Reading a nanobody interface with YbaZ

How can one binder suit a surface where greasy side chains lie among charged ones? That is the problem on this face of YbaZ, a DNA base-flipping protein from Ventosimonas gracilis. Its helices and loops mix leucines and alanines with acidic and basic groups, and covering the former can cut the latter off from water. The structures here are computed, as is every verdict on binding, and nothing is measured.

Target sequence: MLRDKPLSESQLNERHLRLYAALAQIPPGCVMSYGELAQQAGLGRAARWVGRVLAQLPDDSRLPWHRILRADGRLGLPADSPSARKQCERLRSEGVLVENGRVKGFKQDAP

Starting nanobody: QVQLVESGGGLVQAGGSLRLSCAASGIILRLADVAWYRQDPGKQRALVARIRRDGSTNYDDSVKGRFTISRDNAKNTVHLQMNSLKPEDTAVYYCNAFTVKGFDMYWGQGTQVTVSS

This is the structural model for those sequences.
């Protein structure tokens, strides 16, 4: 169960907005780790917090949560979950090679 | 379709002022958290100033006391008044809007600000 209760409007703060802005800057076909996203958002070492926040995104959000991976290039969601399948489908539609729950060529394409 | 259009950039002497404007269509800026970001070549966009839906503001430390963000709800615009400009303020400035409905984020195309010494 990686999808948590949706974040309420009153819980949104400056850290969330910084994270979302950094997330929104990742182009189609590009990927990044949770830790890298935290760093680019100016949040320091916050990979676990990033993971929790992304799990609270509404189903209809256009933010590119699917472009965020574990540091080893694996998808961060349970392999048999609907969200993991959706992540894989979106990545493949953007030209990202995904095999056995892992993005091929991760870190070679990252800035 | 959502569109953010920045204007007001240009070339200005150090110590001068500029007023950036962000006009929106397709969303109501009163209902959004709106921000100005800047981008230096080869870098990520960095927050300069934000105005939240409740009117509260947040500024990067380097611009406090010099820049002011404001919202004109009647014109569906957000402004950045940039005073006491320095050469290090030179960058492309982007308007950014986050909508709570849908948790979506939008960017403008950017406007160049160049401050000469």
């Amino acid at each position: 169960m990686l999808r948590d209760k949706p974040l309420s409007e009153s819980q949104l703060n400056e850290r969330h907005l910084r994270l979302y802005a950094a997330l929104a800057q990742i182009p189609p076909g590009c990927v990044m780790s949770y830790g890298e996203l935290a760093q680019q958002a100016g949040l320091g070492r916050a990979a676990r917090w990033v993971g929790r926040v992304l799990a609270q995104l509404p189903d209809d959000s256009r933010l590119p949560w699917h472009r965020i991976l574990r540091a080893d290039g694996r998808l961060g969601l349970p392999a048999d979950s609907p969200s993991a399948r959706k992540q894989c489908e979106r990545l493949r539609s953007e030209g990202v090679l995904v095999e056995n729950g892992r993005v091929k060529g991760f870190k070679q394409d990252a800035p | 379709q959502v569109q953010l259009v920045e204007s007001g950039g240009g070339l200005v002497q150090a110590g001068g002022s500029l007023r950036l404007s962000c006009a929106a269509s397709g969303i109501i800026l009163r209902l959004a958290d709106v921000a100005w970001y800047r981008q230096d070549p080869g870098k990520q966009r960095a927050l300069v100033a934000r105005i939240r839906r409740d009117g509260s503001t947040n500024y990067d430390d380097s611009v406090k006391g010099r820049f002011t963000i404001s919202r004109d709800n009647a014109k569906n615009t957000v402004h950045l008044q940039m005073n006491s400009l320095k050469p290090e303020d030179t960058a492309v400035y982007y308007c950014n809007a986050f909508t709570v409905k849908g948790f979506d984020m939008y960017w403008g195309q950017g406007t160049q600000v160049t401050v000469s010494s």

Residues are numbered sequentially along each chain, without an antibody numbering scheme. Every substitution is in the nanobody, whose binding loops are CDR1, CDR2 and CDR3. Each round modifies the best design so far and is compared with it.

What happens when Arg50 to Glu in CDR2 is paired with Tyr106 to Ser in CDR3? The result is a far poorer predicted binder. Arg50 forms a salt bridge with target Glu14 and rests against target Leu17, while Tyr106 only grazes target Arg62. The variant has no reliable pose, so its contacts are unknown. Placing one acid opposite another is a plausible cause, though the two substitutions are not tested separately.

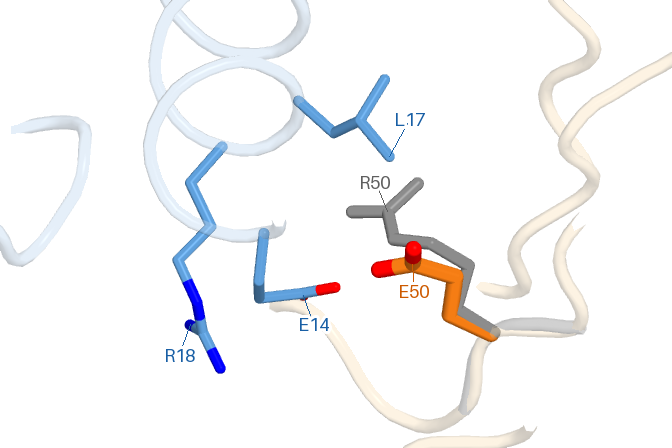
Arg50 to Glu, overlaid on the earlier pose near target Glu14, Leu17 and Arg18, with the old side chain gray, the new one orange and target residues blue. Dashes in these pictures mark polar contacts in a single prediction; some don't hold up in repeat predictions, and the text doesn't count them.

How does Met105 to Arg, in CDR3, fare? Predicted affinity is much lower. Methionine lies against target Tyr20, Ala21 and Ala24, a largely nonpolar stretch of helix. With arginine, no dependable pose emerges, probably because this patch offers nothing to offset a buried charge.

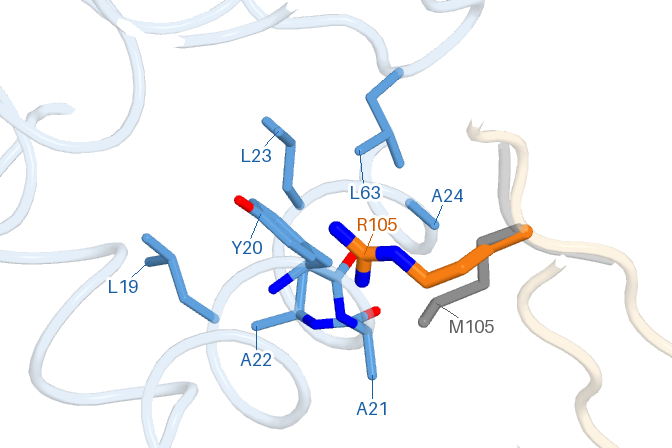
Met105 to Arg, overlaid on the earlier pose near target Tyr20, Ala21 and Ala24.

What follows from Val100 to Phe and Phe103 to Ser, both in CDR3? The modelled interface improves. Val100 touches target Glu9 and Leu12, whereas the larger Phe100 lies along target Leu7, Ser8 and Glu9. Ser103 gives up the old ring's contacts with target Leu7, Leu12, Tyr20 and Leu57, but keeps the contact with Pro58 and the backbone hydrogen bond to Ser61. The loop may fit better with its bulk at position 100, although neither substitution can take the credit alone. Both are carried forward.

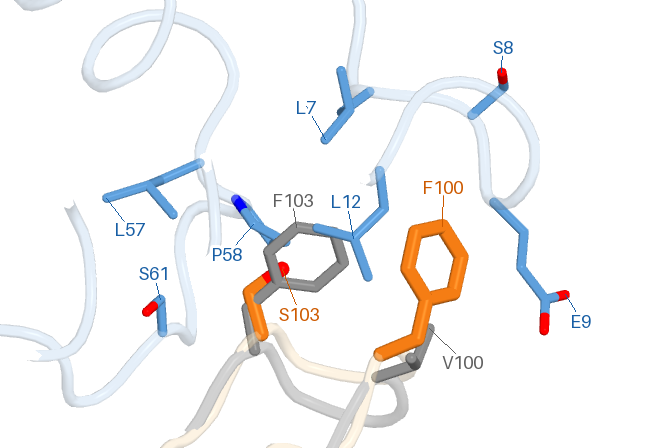
Val100 to Phe and Phe103 to Ser, with target Leu7, Ser8, Glu9, Leu12, Leu57, Pro58 and Ser61.

What is the effect of combining Arg50 to Lys with Phe98 to Ser and Gly102 to Met in CDR3? It is a large predicted loss. Besides the Arg50 salt bridge, this round disturbs the ring that covers target Leu12, Leu17 and Tyr20, and enlarges a glycine that skims the target's Pro58 to Ser61 loop. Serine would probably leave the nonpolar patch poorly covered, but without a trustworthy pose the cause stays open.

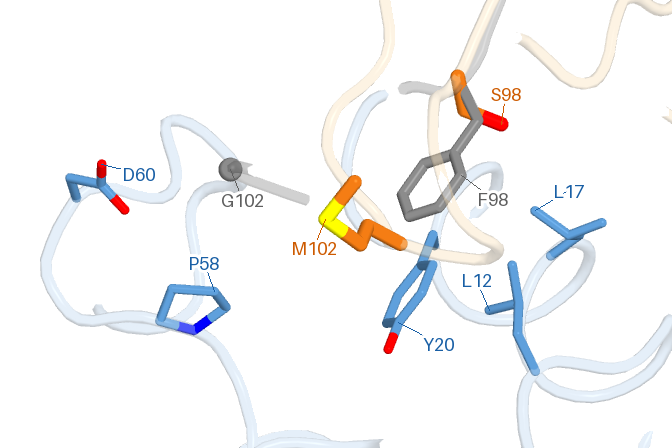
Phe98 to Ser and Gly102 to Met, overlaid on the earlier pose near target Leu12, Leu17, Tyr20, Pro58 and Asp60.

How do Arg50 to Phe and Arg52 to Asn in CDR2 work with Asp104 to Gln in CDR3? The modelled interface deteriorates sharply. In the best design so far, Arg50 pairs with target Glu14, Arg52 hydrogen-bonds to the backbone of target Leu12, and Asp104 to that of target Arg62. The variant's placement is too uncertain to describe. Removing both positive charges near an acidic part of the target may contribute.

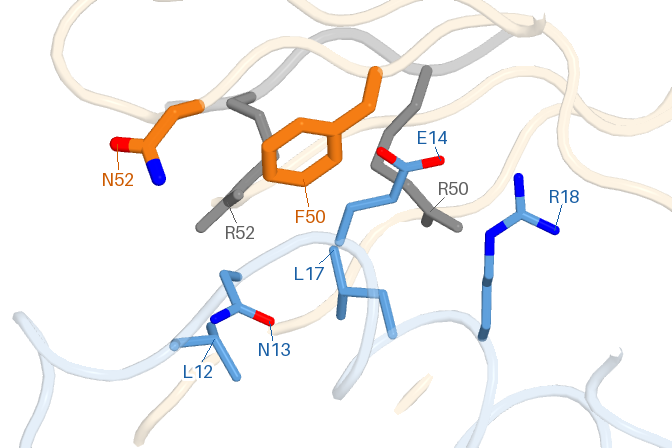
Arg50 to Phe and Arg52 to Asn, with target Leu12, Glu14, Leu17 and Arg18.

What comes of Phe98 to Leu, Ser103 to Ala and Asp104 to Glu? Predicted affinity falls a long way. Leu98 still meets target Leu17 and Tyr20 but no longer reaches Leu12, and Ala103 lacks the backbone hydrogen bond to target Ser61. Glu104 trades the hydrogen bond to the backbone of target Arg62 for a salt bridge with its side chain. Conservative substitutions can evidently add up to a costly change, even when a new ion pair appears.

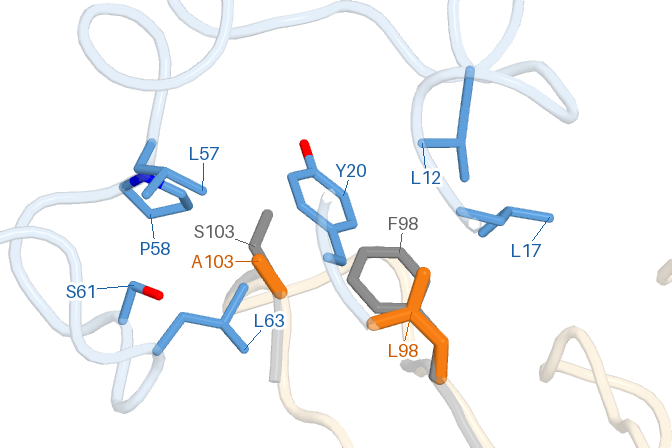
Phe98 to Leu and Ser103 to Ala, with target Leu12, Leu17, Tyr20, Pro58 and Ser61.

What does Asp33 to Tyr do in CDR1? It gives a better predicted binder. Aspartate only rests against target Leu17, while tyrosine covers both Leu12 and Leu17 and hydrogen-bonds to target Glu9. A ring tipped with a hydroxyl seems well matched to leucines bordered by an acid. The nanobody's Arg52 also shifts, leaving those leucines for a salt bridge with target Glu14. Tyr33 is kept.

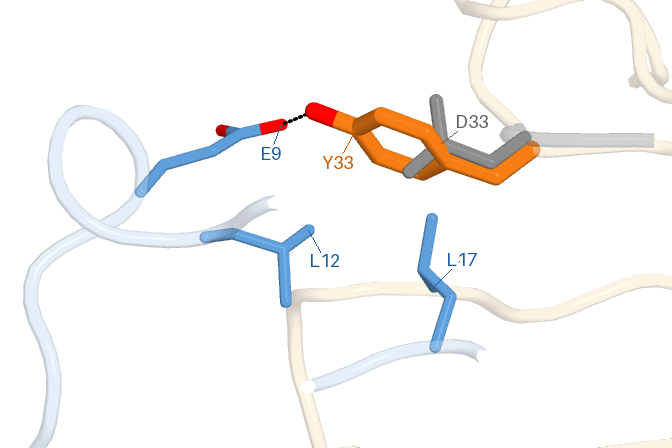
Asp33 to Tyr, with target Glu9, Leu12 and Leu17.

What about Arg50 to Lys on its own? The predicted loss is large. Lysine keeps the salt bridge with target Glu14 but loses the contact with Leu17. Elsewhere, the nanobody's Asn58 loses its hydrogen bond to Glu14, and its Trp107 parts from target Ala21. Positive charge is therefore not enough here, and arginine's reach and flat tip may help seat the interface.

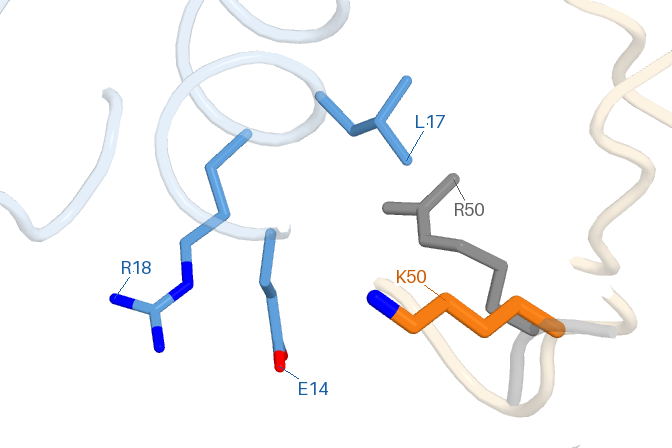
Arg50 to Lys, with target Glu14, Leu17 and Arg18.

Where do Tyr33 to Leu, Arg52 to Met and Ser103 to Thr lead? They produce a much poorer predicted binder. Leu33 keeps only the contact with target Leu17, and Met52 merely brushes target Glu14, so polar links to both Glu9 and Glu14 disappear. Thr103 reaches target Tyr20 and Leu57, and its neighbours gain hydrogen bonds to target Ser61, but Phe100 withdraws from target Leu7 and Ser8. The new contacts apparently fail to repay those lost.

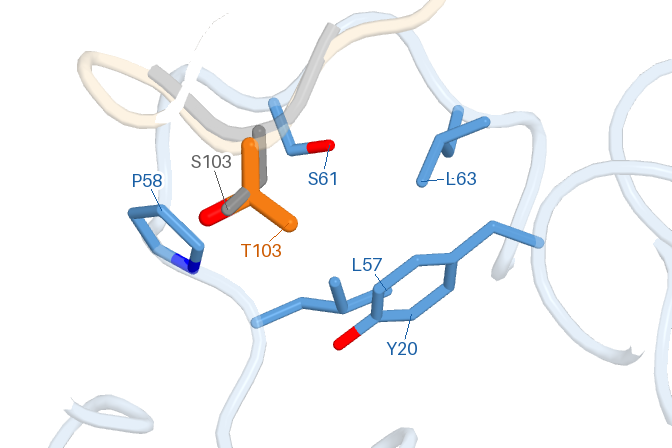
Ser103 to Thr, with target Tyr20, Leu57, Pro58, Ser61 and Leu63.

How does the design respond to Phe100 to Trp with Ser103 to Gly? The modelled interface deteriorates badly. Tryptophan retains the contacts with target Leu7, Ser8 and Glu9 and adds Leu12, but the nanobody's Phe98 loses its own contact with that leucine. Gly103 no longer holds target Pro58 or Ser61, and Asp104 exchanges its hydrogen bond to the backbone of target Arg62 for a salt bridge. A crowded ring, a more flexible loop or both could be responsible.

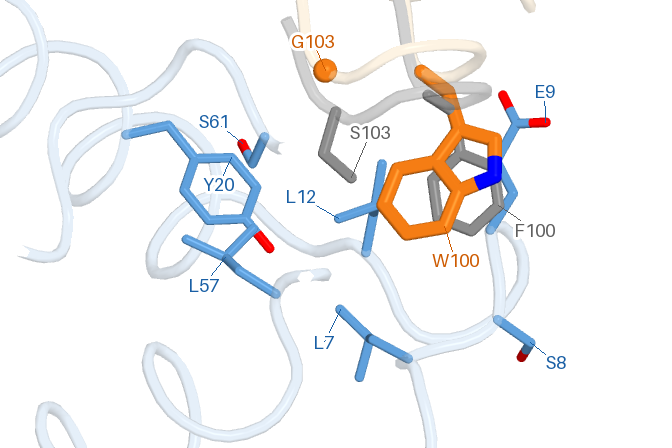
Phe100 to Trp and Ser103 to Gly, with target Leu7, Ser8, Glu9, Leu12 and Ser61.

What results from Tyr33 to Phe and Phe100 to Arg? Predicted affinity is far lower. Phe33 still covers target Leu12 and Leu17, but has no hydroxyl to offer Glu9. Arg100 hydrogen-bonds to the backbone of target Leu7 and lies along Ser8, Glu9 and Leu12, while Phe98 again loses Leu12. The outcome is consistent with a useful tyrosine hydroxyl, though it does not isolate that effect.

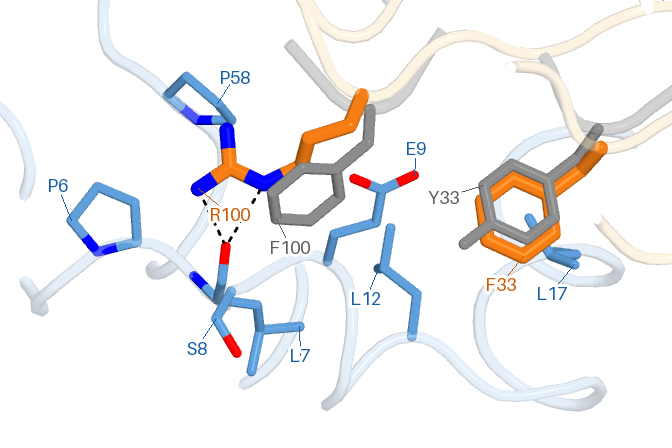
Tyr33 to Phe and Phe100 to Arg, with target Leu7, Ser8, Glu9, Leu12 and Leu17.

What happens with Leu29 to Phe in CDR1, Asn58 to Val in CDR2 and Gly102 to His in CDR3? Together they bring a predicted gain. Position 29 makes no lasting target contact before or after, and Val58 packs against target Glu14 where asparagine offered a hydrogen bond. Glycine scarcely meets the target, but His102 hydrogen-bonds to target Asp60 and, through the backbone, to Ser61. Phe100 also gains target Leu12. The new polar links are an appealing explanation, but the credit is shared, and all three substitutions go forward.

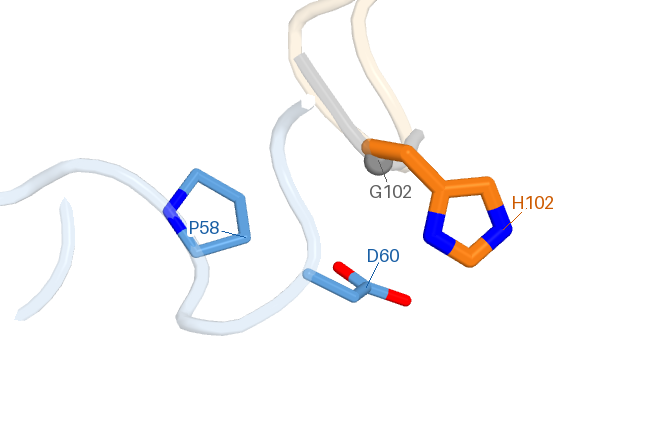
Gly102 to His, with target Pro58 and Asp60.

How do Lys101 to Phe and His102 to Phe, in CDR3, compare? The variant is a poorer predicted binder. Lys101 only grazes target Pro58, and its replacement finds no consistent partner. Phe102 loses the hydrogen bonds to target Asp60 and Ser61, suggesting that histidine's polar nitrogens matter more than simply having a ring.

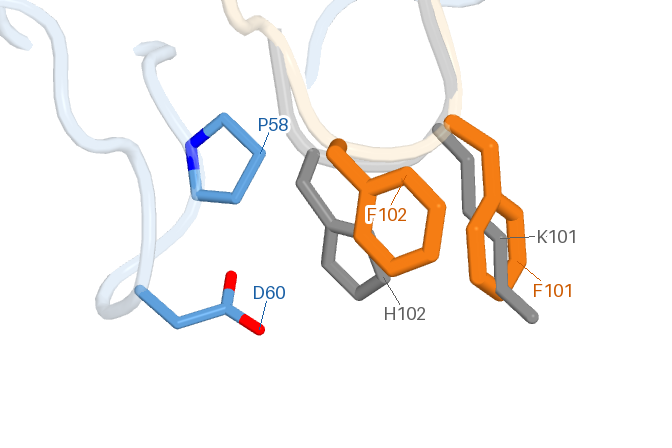
Lys101 to Phe and His102 to Phe, with target Pro58 and Asp60.

What does Arg50 to Leu do by itself? Predicted affinity is lower. Leucine keeps the contact with target Leu17 but cannot form the salt bridge with Glu14, and farther away His102 and Asp104 lose their hydrogen bonds to target Ser61 and Arg62. The drop is smaller than with lysine, albeit in a different background. Arginine probably suits this position because it serves both the leucine and the acid.

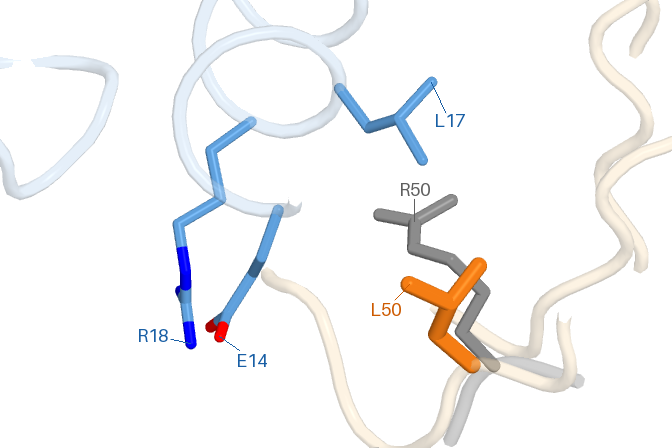
Arg50 to Leu, with target Glu14, Leu17 and Arg18.

What is the outcome of Val58 to Lys, His102 to Arg and Asp104 to Trp? There is a steep predicted loss. Lys58 still touches target Glu14 but brings its charge close to target Arg18. Arg102 loses histidine's hold on target Asp60 and Ser61, and Trp104 leans on target Arg62 without the hydrogen bond. Repulsion and lost polar contacts may both play a part.

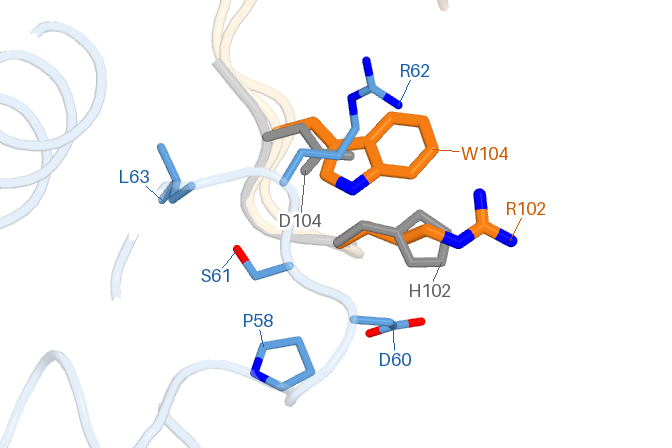
His102 to Arg and Asp104 to Trp, with target Pro58, Asp60, Ser61 and Arg62.

How does Arg52 to Thr fare alongside Phe100 to Arg? The modelled interface deteriorates. Threonine loses the salt bridge with target Glu14 and makes no regular contact. Arg100 packs along target Ser8, Glu9 and Leu12 much as phenylalanine does, hydrogen-bonds to the backbone of Leu7 and forms a salt bridge with Glu9. One ion pair replaces another, so the contacts alone do not explain the decline.

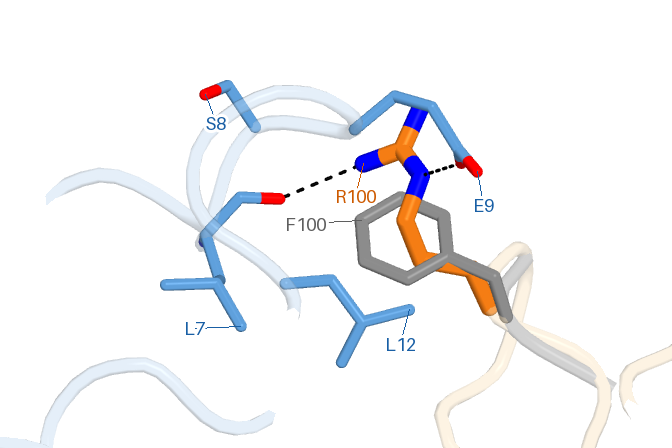
Phe100 to Arg, with target Leu7, Ser8, Glu9 and Leu12.

The best design overall carries Leu29 to Phe, Asp33 to Tyr, Asn58 to Val, Val100 to Phe, Gly102 to His and Phe103 to Ser. It is a far better predicted binder than the starting nanobody, and its interface is modelled with confidence.

Final nanobody: QVQLVESGGGLVQAGGSLRLSCAASGIIFRLAYVAWYRQDPGKQRALVARIRRDGSTVYDDSVKGRFTISRDNAKNTVHLQMNSLKPEDTAVYYCNAFTFKHSDMYWGQGTQVTVSS

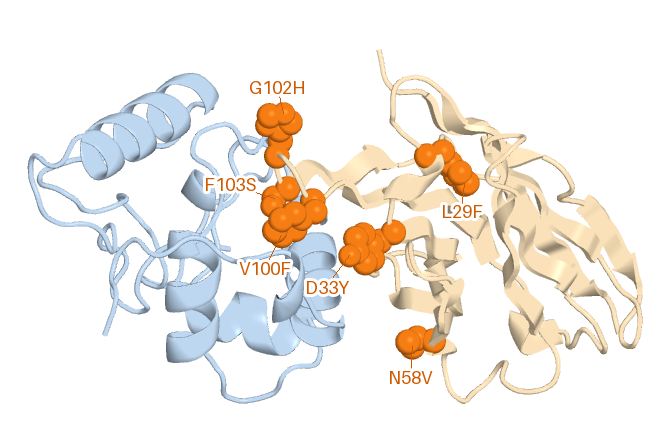
The whole final complex, with the target pale blue, the nanobody pale orange and side chains that differ from the start as orange spheres.

For this target, the predictions favor nonpolar cover edged with well-placed polar groups. Nanobody Phe98 and Met105 cover the patch formed by target Leu12, Leu17, Tyr20, Ala21 and Ala24, and Phe100 extends that cover toward Leu7. Tyr33 spans Leu12 and Leu17 while bonding to target Glu9. Arginines at positions 50 and 52 pair with target Glu14, and the unaltered Arg53 pairs with Glu9. Along the target's Pro58 to Arg62 loop, the favored combination is a polar ring at 102, a small serine at 103 and a short aspartate at 104. Framework residues Tyr37, Gln44, Arg45 and Trp107, never varied here, support the helix from target Ala21 to Gln25.

The clearest things to avoid are arginine at position 105 and replacing Arg50, even with lysine. Combined substitutions also caution against shrinking Phe98, removing the Tyr33 hydroxyl, giving up the hydrogen bonds at positions 102 to 104, or placing positive charge near target Arg18. An added salt bridge is no assurance of higher predicted affinity when the surrounding fit changes with it.